The target is a DUF3168 domain-containing protein from Alphaproteobacteria.

Target sequence: MSAGAVLQAGVVAQLQAALDCAVFDAPPVRAAIPHAVVEDPVLGDWSSATWRGREGRLVVTLHDGGERPVRLRAALGAAEAAVEGLDPLLSDGWRLVRAQLVRSRVLRVGERWRGTSEYLVRMYRED

Starting minibinder sequence: GMENFTNKELITLLLEFIKKYYPEYFEELAGSIDYDFDIEDVVEMLGEEYGIDREEFEKYVKEQE

Every structure and binding outcome here is a prediction from a computed model, not a measurement.

The first design pairs the binder mutations L15F and F26L, and the predicted change in binding is a large decrease. In the parent, meaning the best design so far, L15 on helix 1 and F26 on helix 2 both lie against the target's W51, and F26 also meets the target's Y124. The variant cannot be placed reliably on the target, so its contacts are unknown. Both positions stay hydrophobic, which suggests that shape matters as well as oiliness, although neither mutation can be blamed alone. The starting sequence remains the parent.

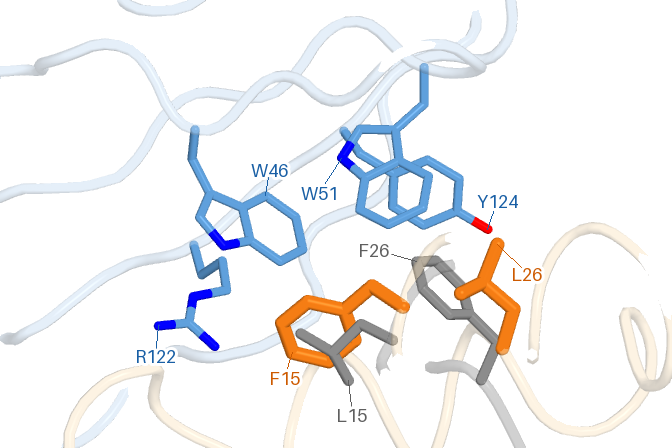
L15F and F26L near target residues W46, W51, R122 and Y124, with old side chains in gray, new ones in orange and the target's residues in blue. Throughout, dashed lines are the polar contacts of just the one model drawn; the text goes by what most predictions agree on, which may be fewer bonds.

If we introduce E16I and K19M together, the model gives much looser binding, and the pair is dropped. Both sit on helix 1. The parent's E16 hydrogen bonds to the target's S48 and A49 backbone, while its K19 hydrogen bonds to the target's T50 backbone and forms a salt bridge with E126. Each also rests against the target's W51. No trustworthy complex emerges for the variant. Isoleucine and methionine could cover a ring, but they cannot replace those polar bonds, which is a plausible cause of the loss.

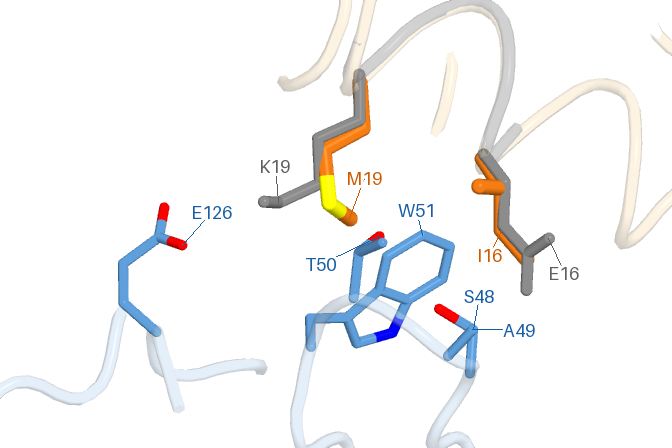
E16I and K19M laid onto the parent's pose, beside target residues S48, A49, T50, W51 and E126.

Should F37Y and Y60F be adopted, the target is expected to be held more tightly. One mutation adds a hydroxyl to a ring in a binder loop, and the other removes a hydroxyl from a ring on helix 4. Neither position touches the target consistently, before or after, so the contacts do not explain the gain, and we cannot tell which mutation supplies it. Both are carried forward in the new parent.

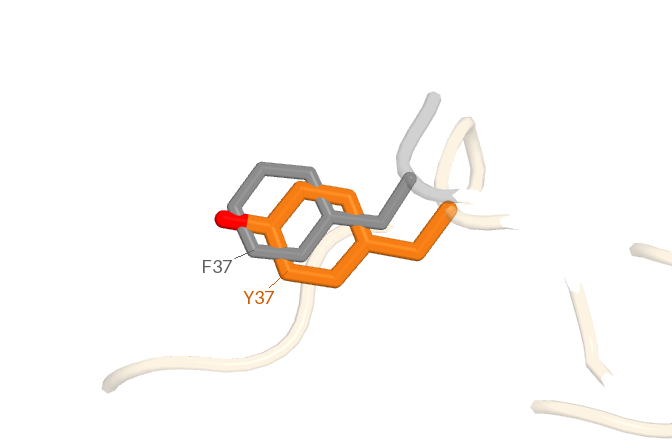
F37Y, with no target residue close enough to be drawn.

The F26I variant is predicted to bind far less tightly than this parent. The flat ring of the binder's F26 meets the target's aromatic W51 and Y124, whereas with isoleucine the model settles on no dependable arrangement. Isoleucine is smaller and branches close to the backbone, so it probably cannot span both target rings. This time position 26 changes alone, showing that a hydrophobic side chain is not in itself enough there.

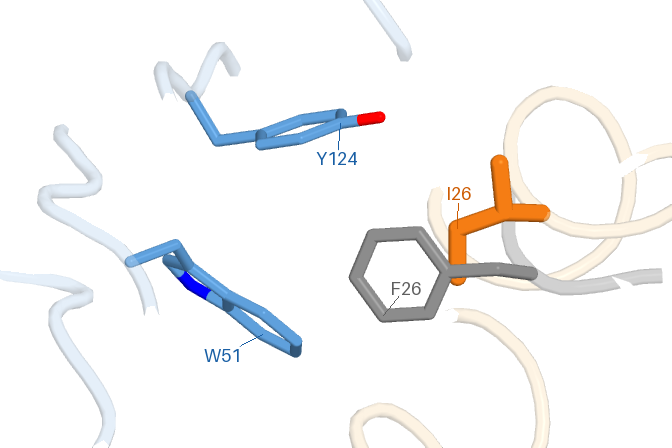
F26I beside target residues W51 and Y124.

E16K likely makes a much poorer binder than the parent. Glutamate at this helix 1 position can accept hydrogen bonds from the target's S48 and the backbone of A49. Lysine reverses the charge, and its tip can only donate hydrogen bonds. The variant's placement is too uncertain to inspect, but a reasonable inference is that this target loop needs an acceptor facing it. E16 stays.

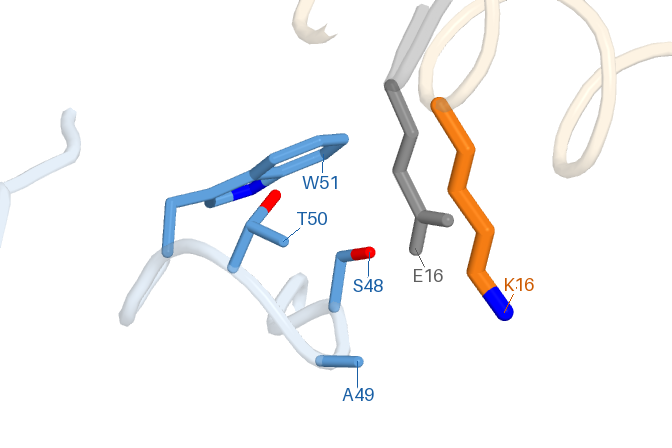
E16K beside target residues S48, A49, T50 and W51.

For T12K, also on helix 1, the computed change in binding is a decrease. The parent's threonine only grazes the target's S48, while the longer lysine settles against it. The fuller contact brings no benefit and does not account for the loss, though confining a flexible, charged side chain may carry a cost. The parent keeps T12.

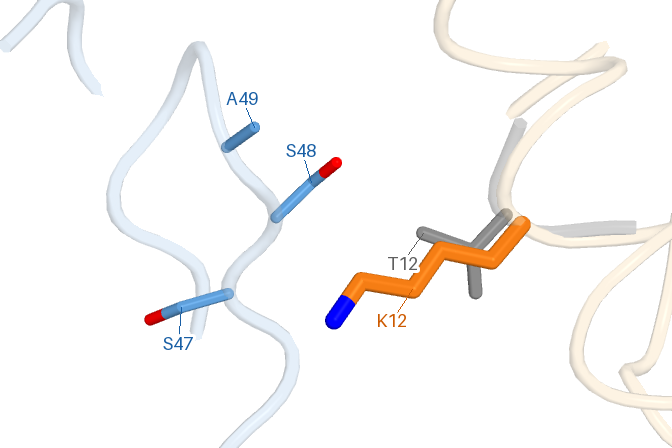
T12K beside target residues S47, S48 and A49.

If we put A30R into helix 2, we see much looser predicted binding. The binder's A30 tucks its methyl group against the target's W46, and its backbone hydrogen bonds to the target's R122. The arginine variant has no reliable bound structure. Where the binder's backbone comes this close, there is probably little room for a long side chain, and a positive charge near the target's R122 could add repulsion. The mutation is discarded.

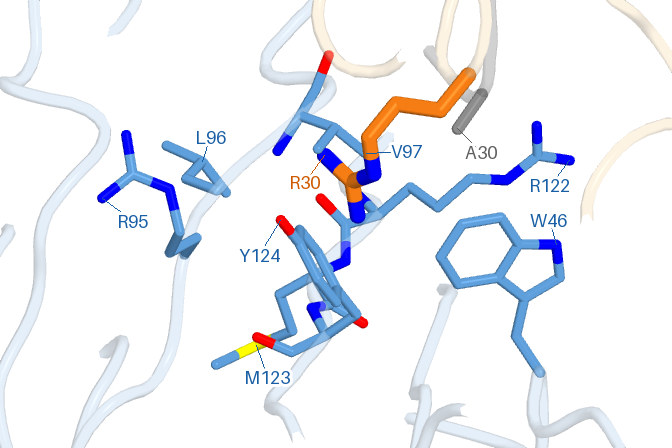
A30R laid onto the parent's pose, among target residues including W46, R95, V97, R122 and Y124.

Should E27H be adopted, the modelled hold on the target becomes far weaker. From helix 2, the parent's E27 lies against the target's strand residues R95, V97 and Y124, forming a salt bridge with R95 and a hydrogen bond to Y124. Histidine still touches the target's V97 and picks up P88, but makes neither polar bond. A mostly neutral ring appears to be a poor substitute for a carboxylate facing an arginine, and E27 is retained.

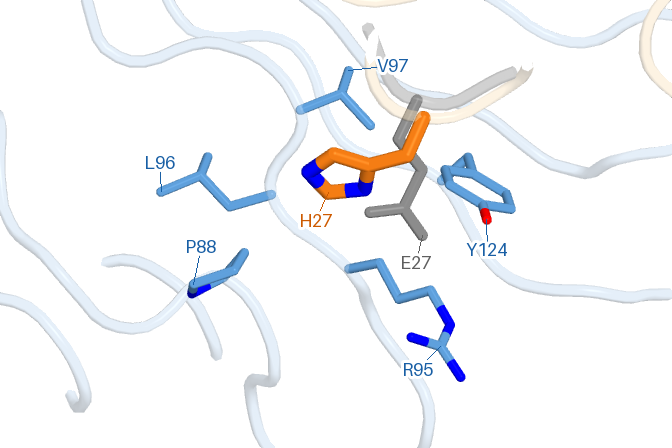
E27H beside target residues P88, R95, L96, V97 and Y124.

The complex between the target and the K19N variant is predicted to be much weaker than the parent's. Asparagine manages a hydrogen bond to the target's T50, but gives up lysine's contact with W51 and its salt bridge with E126. Lysine offers both a hydrocarbon stem that can lie along a ring and a charged tip that can reach an acid. The short, neutral asparagine seems unable to fill either role, so K19 stays.

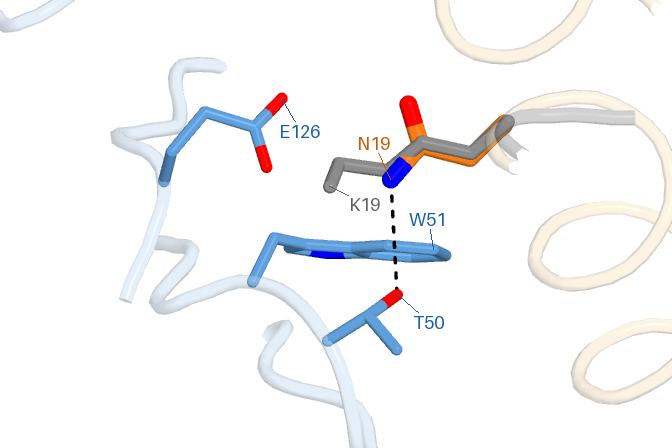
K19N beside target residues T50, W51 and E126.

M45E on helix 3 likely gives a better binder than the parent. Neither the methionine nor the glutamate has a lasting contact with the target, so the interface offers no direct explanation. The added negative charge might suit a site that carries the target's R95, R98 and R122, or it might influence the binder's own fold, but both ideas are conjecture. M45E joins F37Y and Y60F in the parent.

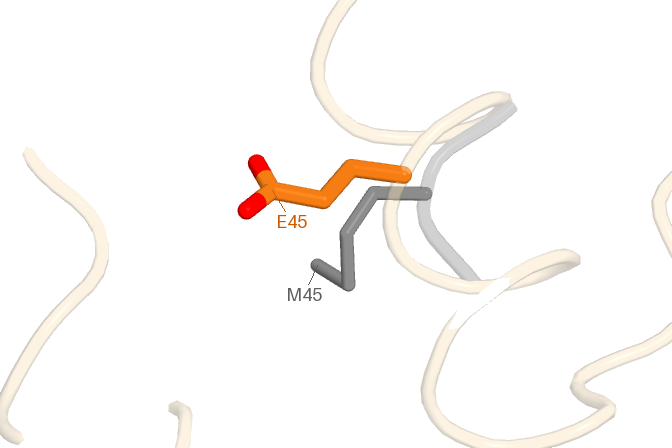
M45E, with no target residue near enough to appear.

The predicted effect of E16Q on binding is a large decrease. Glutamine keeps the hydrogen bond to the target's S48, but loses the one to the A49 backbone, along with glutamate's close fit against S48, A49 and W51. The binder's neighboring L15 also comes away from the target's W51. Because the two side chains are nearly the same size, the result points to the carboxylate itself, whose oxygens can both accept hydrogen bonds and may hold this part of helix 1 in position. The parent is unchanged.

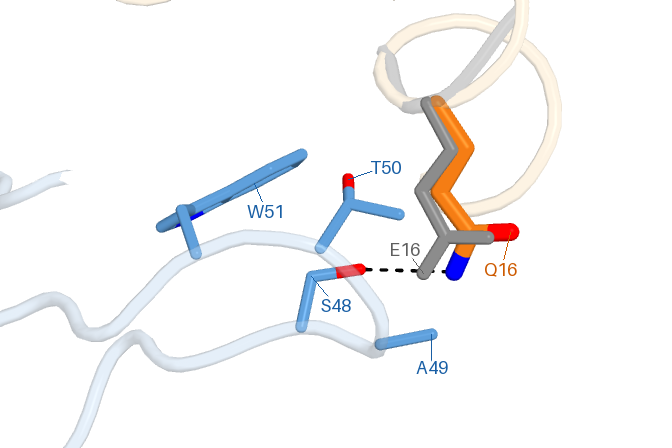
E16Q beside target residues S48, A49, T50 and W51.

If we introduce K19F, we can expect much looser binding. The phenyl ring touches the target's T50, W51, Y124 and E126, but it cannot reproduce lysine's hydrogen bond to the T50 backbone or its salt bridge with E126. The binder's E16 also loses its hydrogen bond to the target's S48. Broader contact apparently does not repay the missing polar bonds, and the mutation is set aside.

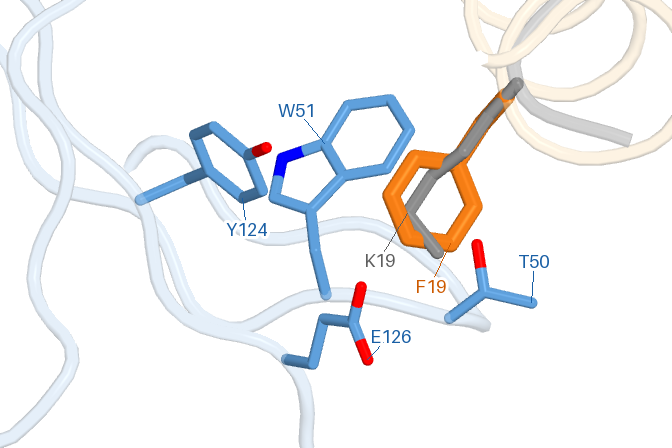
K19F among target residues T50, W51, Y124 and E126.

With L15K adopted, the target is predicted to be held far more weakly. The parent's leucine gives the target's W51 a nonpolar surface on helix 1, and the lysine variant yields no convincing docked structure. A charge is probably costly in this hydrophobic spot. Lysine does lie against the same tryptophan from binder position 19, but there its tip has polar partners to satisfy it. L15 is kept.

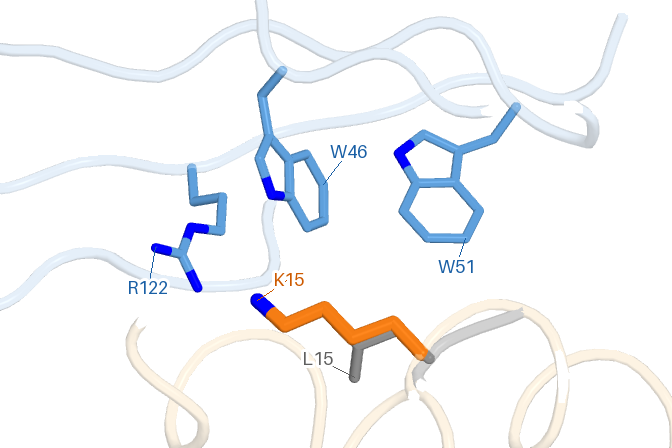
L15K laid onto the parent's pose, near target residues W46, W51 and R122.

The E27Q variant is computed to bind much less tightly than the parent. Glutamine touches the target's P88 and V97 and hydrogen bonds to the backbone of L96, while the binder's A30 gains a contact with the target's V97. However, glutamate's salt bridge with the target's R95 and its hydrogen bond to Y124 are gone. As with histidine, the new contacts seem to be worth less than those the charged group made, so the design is dropped.

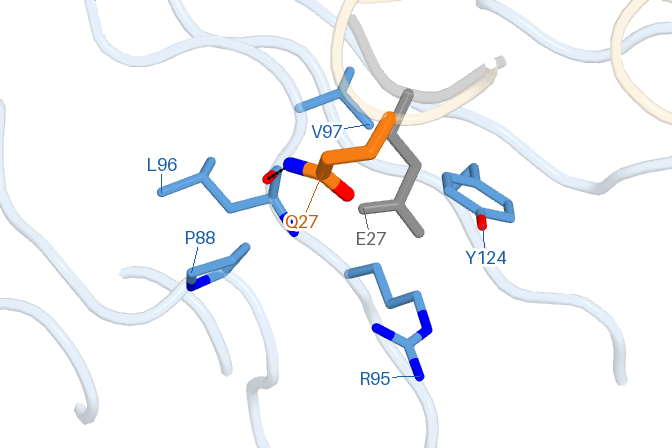
E27Q beside target residues P88, R95, L96, V97 and Y124.

E27F in the binder is likely far poorer than the parent. The ring lies against the target's P88, L96 and V97, leaving R95 and Y124 without their glutamate partner. The backbone of the binder's G31 also loses a hydrogen bond to the target's R98. Histidine, glutamine and phenylalanine differ widely, yet all shift toward the target's P88 and all fare badly, which suggests that the missing negative charge is the common cause. E27 stays in place.

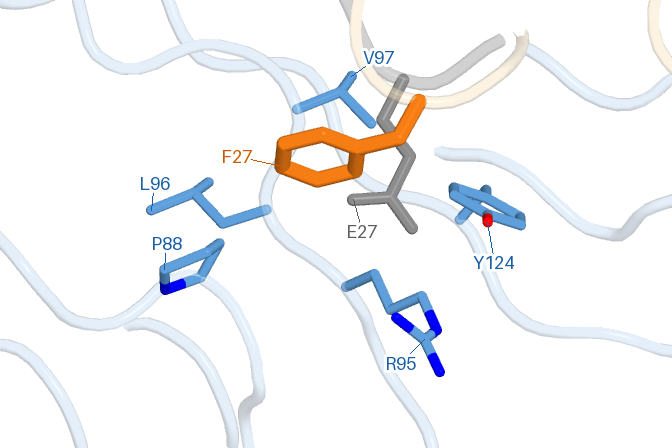
E27F beside target residues P88, R95, L96, V97 and Y124.

For K19V, the modelled change in binding is a steep decrease. Valine contacts the target's T50 and W51, but has no group to bond with the T50 backbone or E126, and the binder's E16 again loses its hydrogen bond to the target's S48. Covering the tryptophan is apparently only part of lysine's contribution. Valine is also less favorable in helices, which may add to the cost. The mutation is not kept.

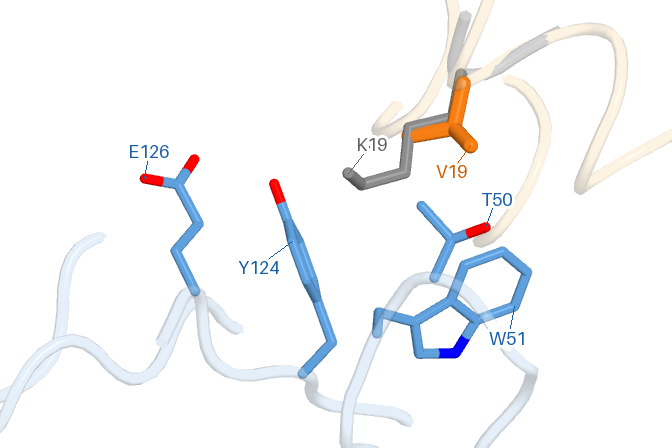
K19V beside target residues T50, W51, Y124 and E126.

If we introduce Y35D, the model gives tighter binding. In the parent, this loop tyrosine leans on the target's W46 and hydrogen bonds to it, whereas the aspartate makes no persistent contact with the target. The contacts therefore do not explain the improvement, though they show that the tyrosine's interactions can be spared. Like M45E, the mutation adds negative charge to a binder facing several arginines, so longer-range attraction is one possibility. Y35D is carried into the parent.

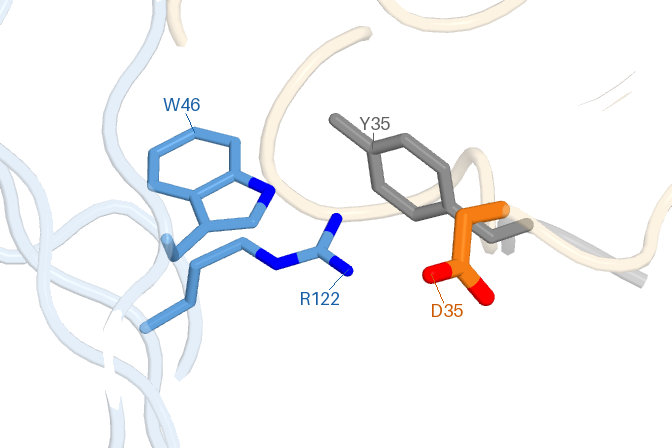
Y35D near target residues W46 and R122.

Should K19W be adopted, the target is expected to be held much more weakly. Tryptophan spreads over the target's T50, W51, Y124 and E126, as phenylalanine did, without lysine's salt bridge or its hydrogen bond to the T50 backbone. The binder's E16 loses both its hydrogen bond to the target's S48 and its contact with A49. Replacements that are small or large, polar or nonpolar, all fall short at position 19, suggesting that it needs a positive charge on a long stem. The parent stands.

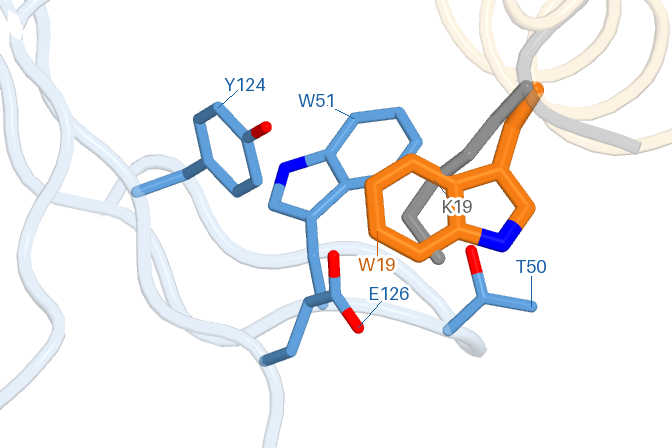
K19W among target residues T50, W51, Y124 and E126.

The best design overall carries Y35D, F37Y, M45E and Y60F. It is predicted to bind far better than the starting design, and its interface is modelled with confidence.

Final sequence: GMENFTNKELITLLLEFIKKYYPEYFEELAGSIDDDYDIEDVVEELGEEYGIDREEFEKFVKEQE

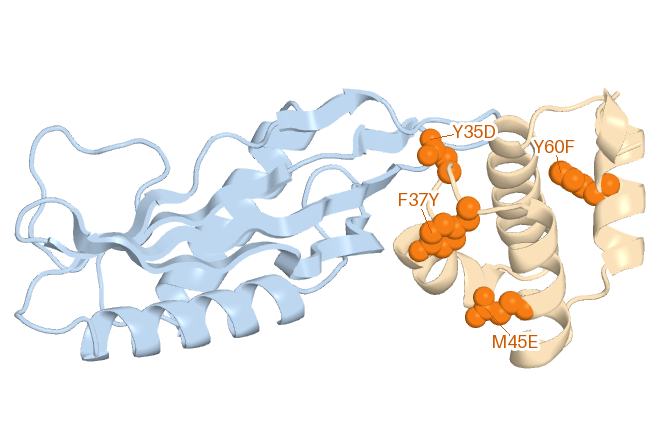
The whole final complex, with the target in pale blue, the binder in pale orange and the side chains that differ from the start as orange spheres.

The predictions favor a binder that fits nonpolar side chains against the target's aromatic residues and surrounds them with well-placed charges. On helix 1, that means a leucine at 15 against the target's W51, a glutamate at 16 for the target's S48 and A49 backbone, and a lysine at 19 that lies along W51 and reaches the target's T50 backbone and E126. Threonine is preferred to lysine at 12, beside the target's S48. On helix 2, it means an aromatic ring at 26 against the target's W51 and Y124, a glutamate at 27 for the target's R95 and Y124, and a small residue at 30 against the target's W46. The final model also joins the backbones of the binder's A30 and I33 to the target's R122, and the binder's G31 backbone and D34 side chain to the target's R98, although positions 31, 33 and 34 are untested.

The predictions disfavor removing the charges at binder positions 16, 19 and 27, even for a similar shape or a broader contact. They also disfavor lysine at 15, an aliphatic replacement at 26 and a bulky positive residue at 30. The predicted gains come from positions that end up without steady contact with the target: acidic residues at 35 and 45, and the paired mutations at 37 and 60. For this target, the models favor preserving the central contacts and seeking improvement in the parts of the binder around them.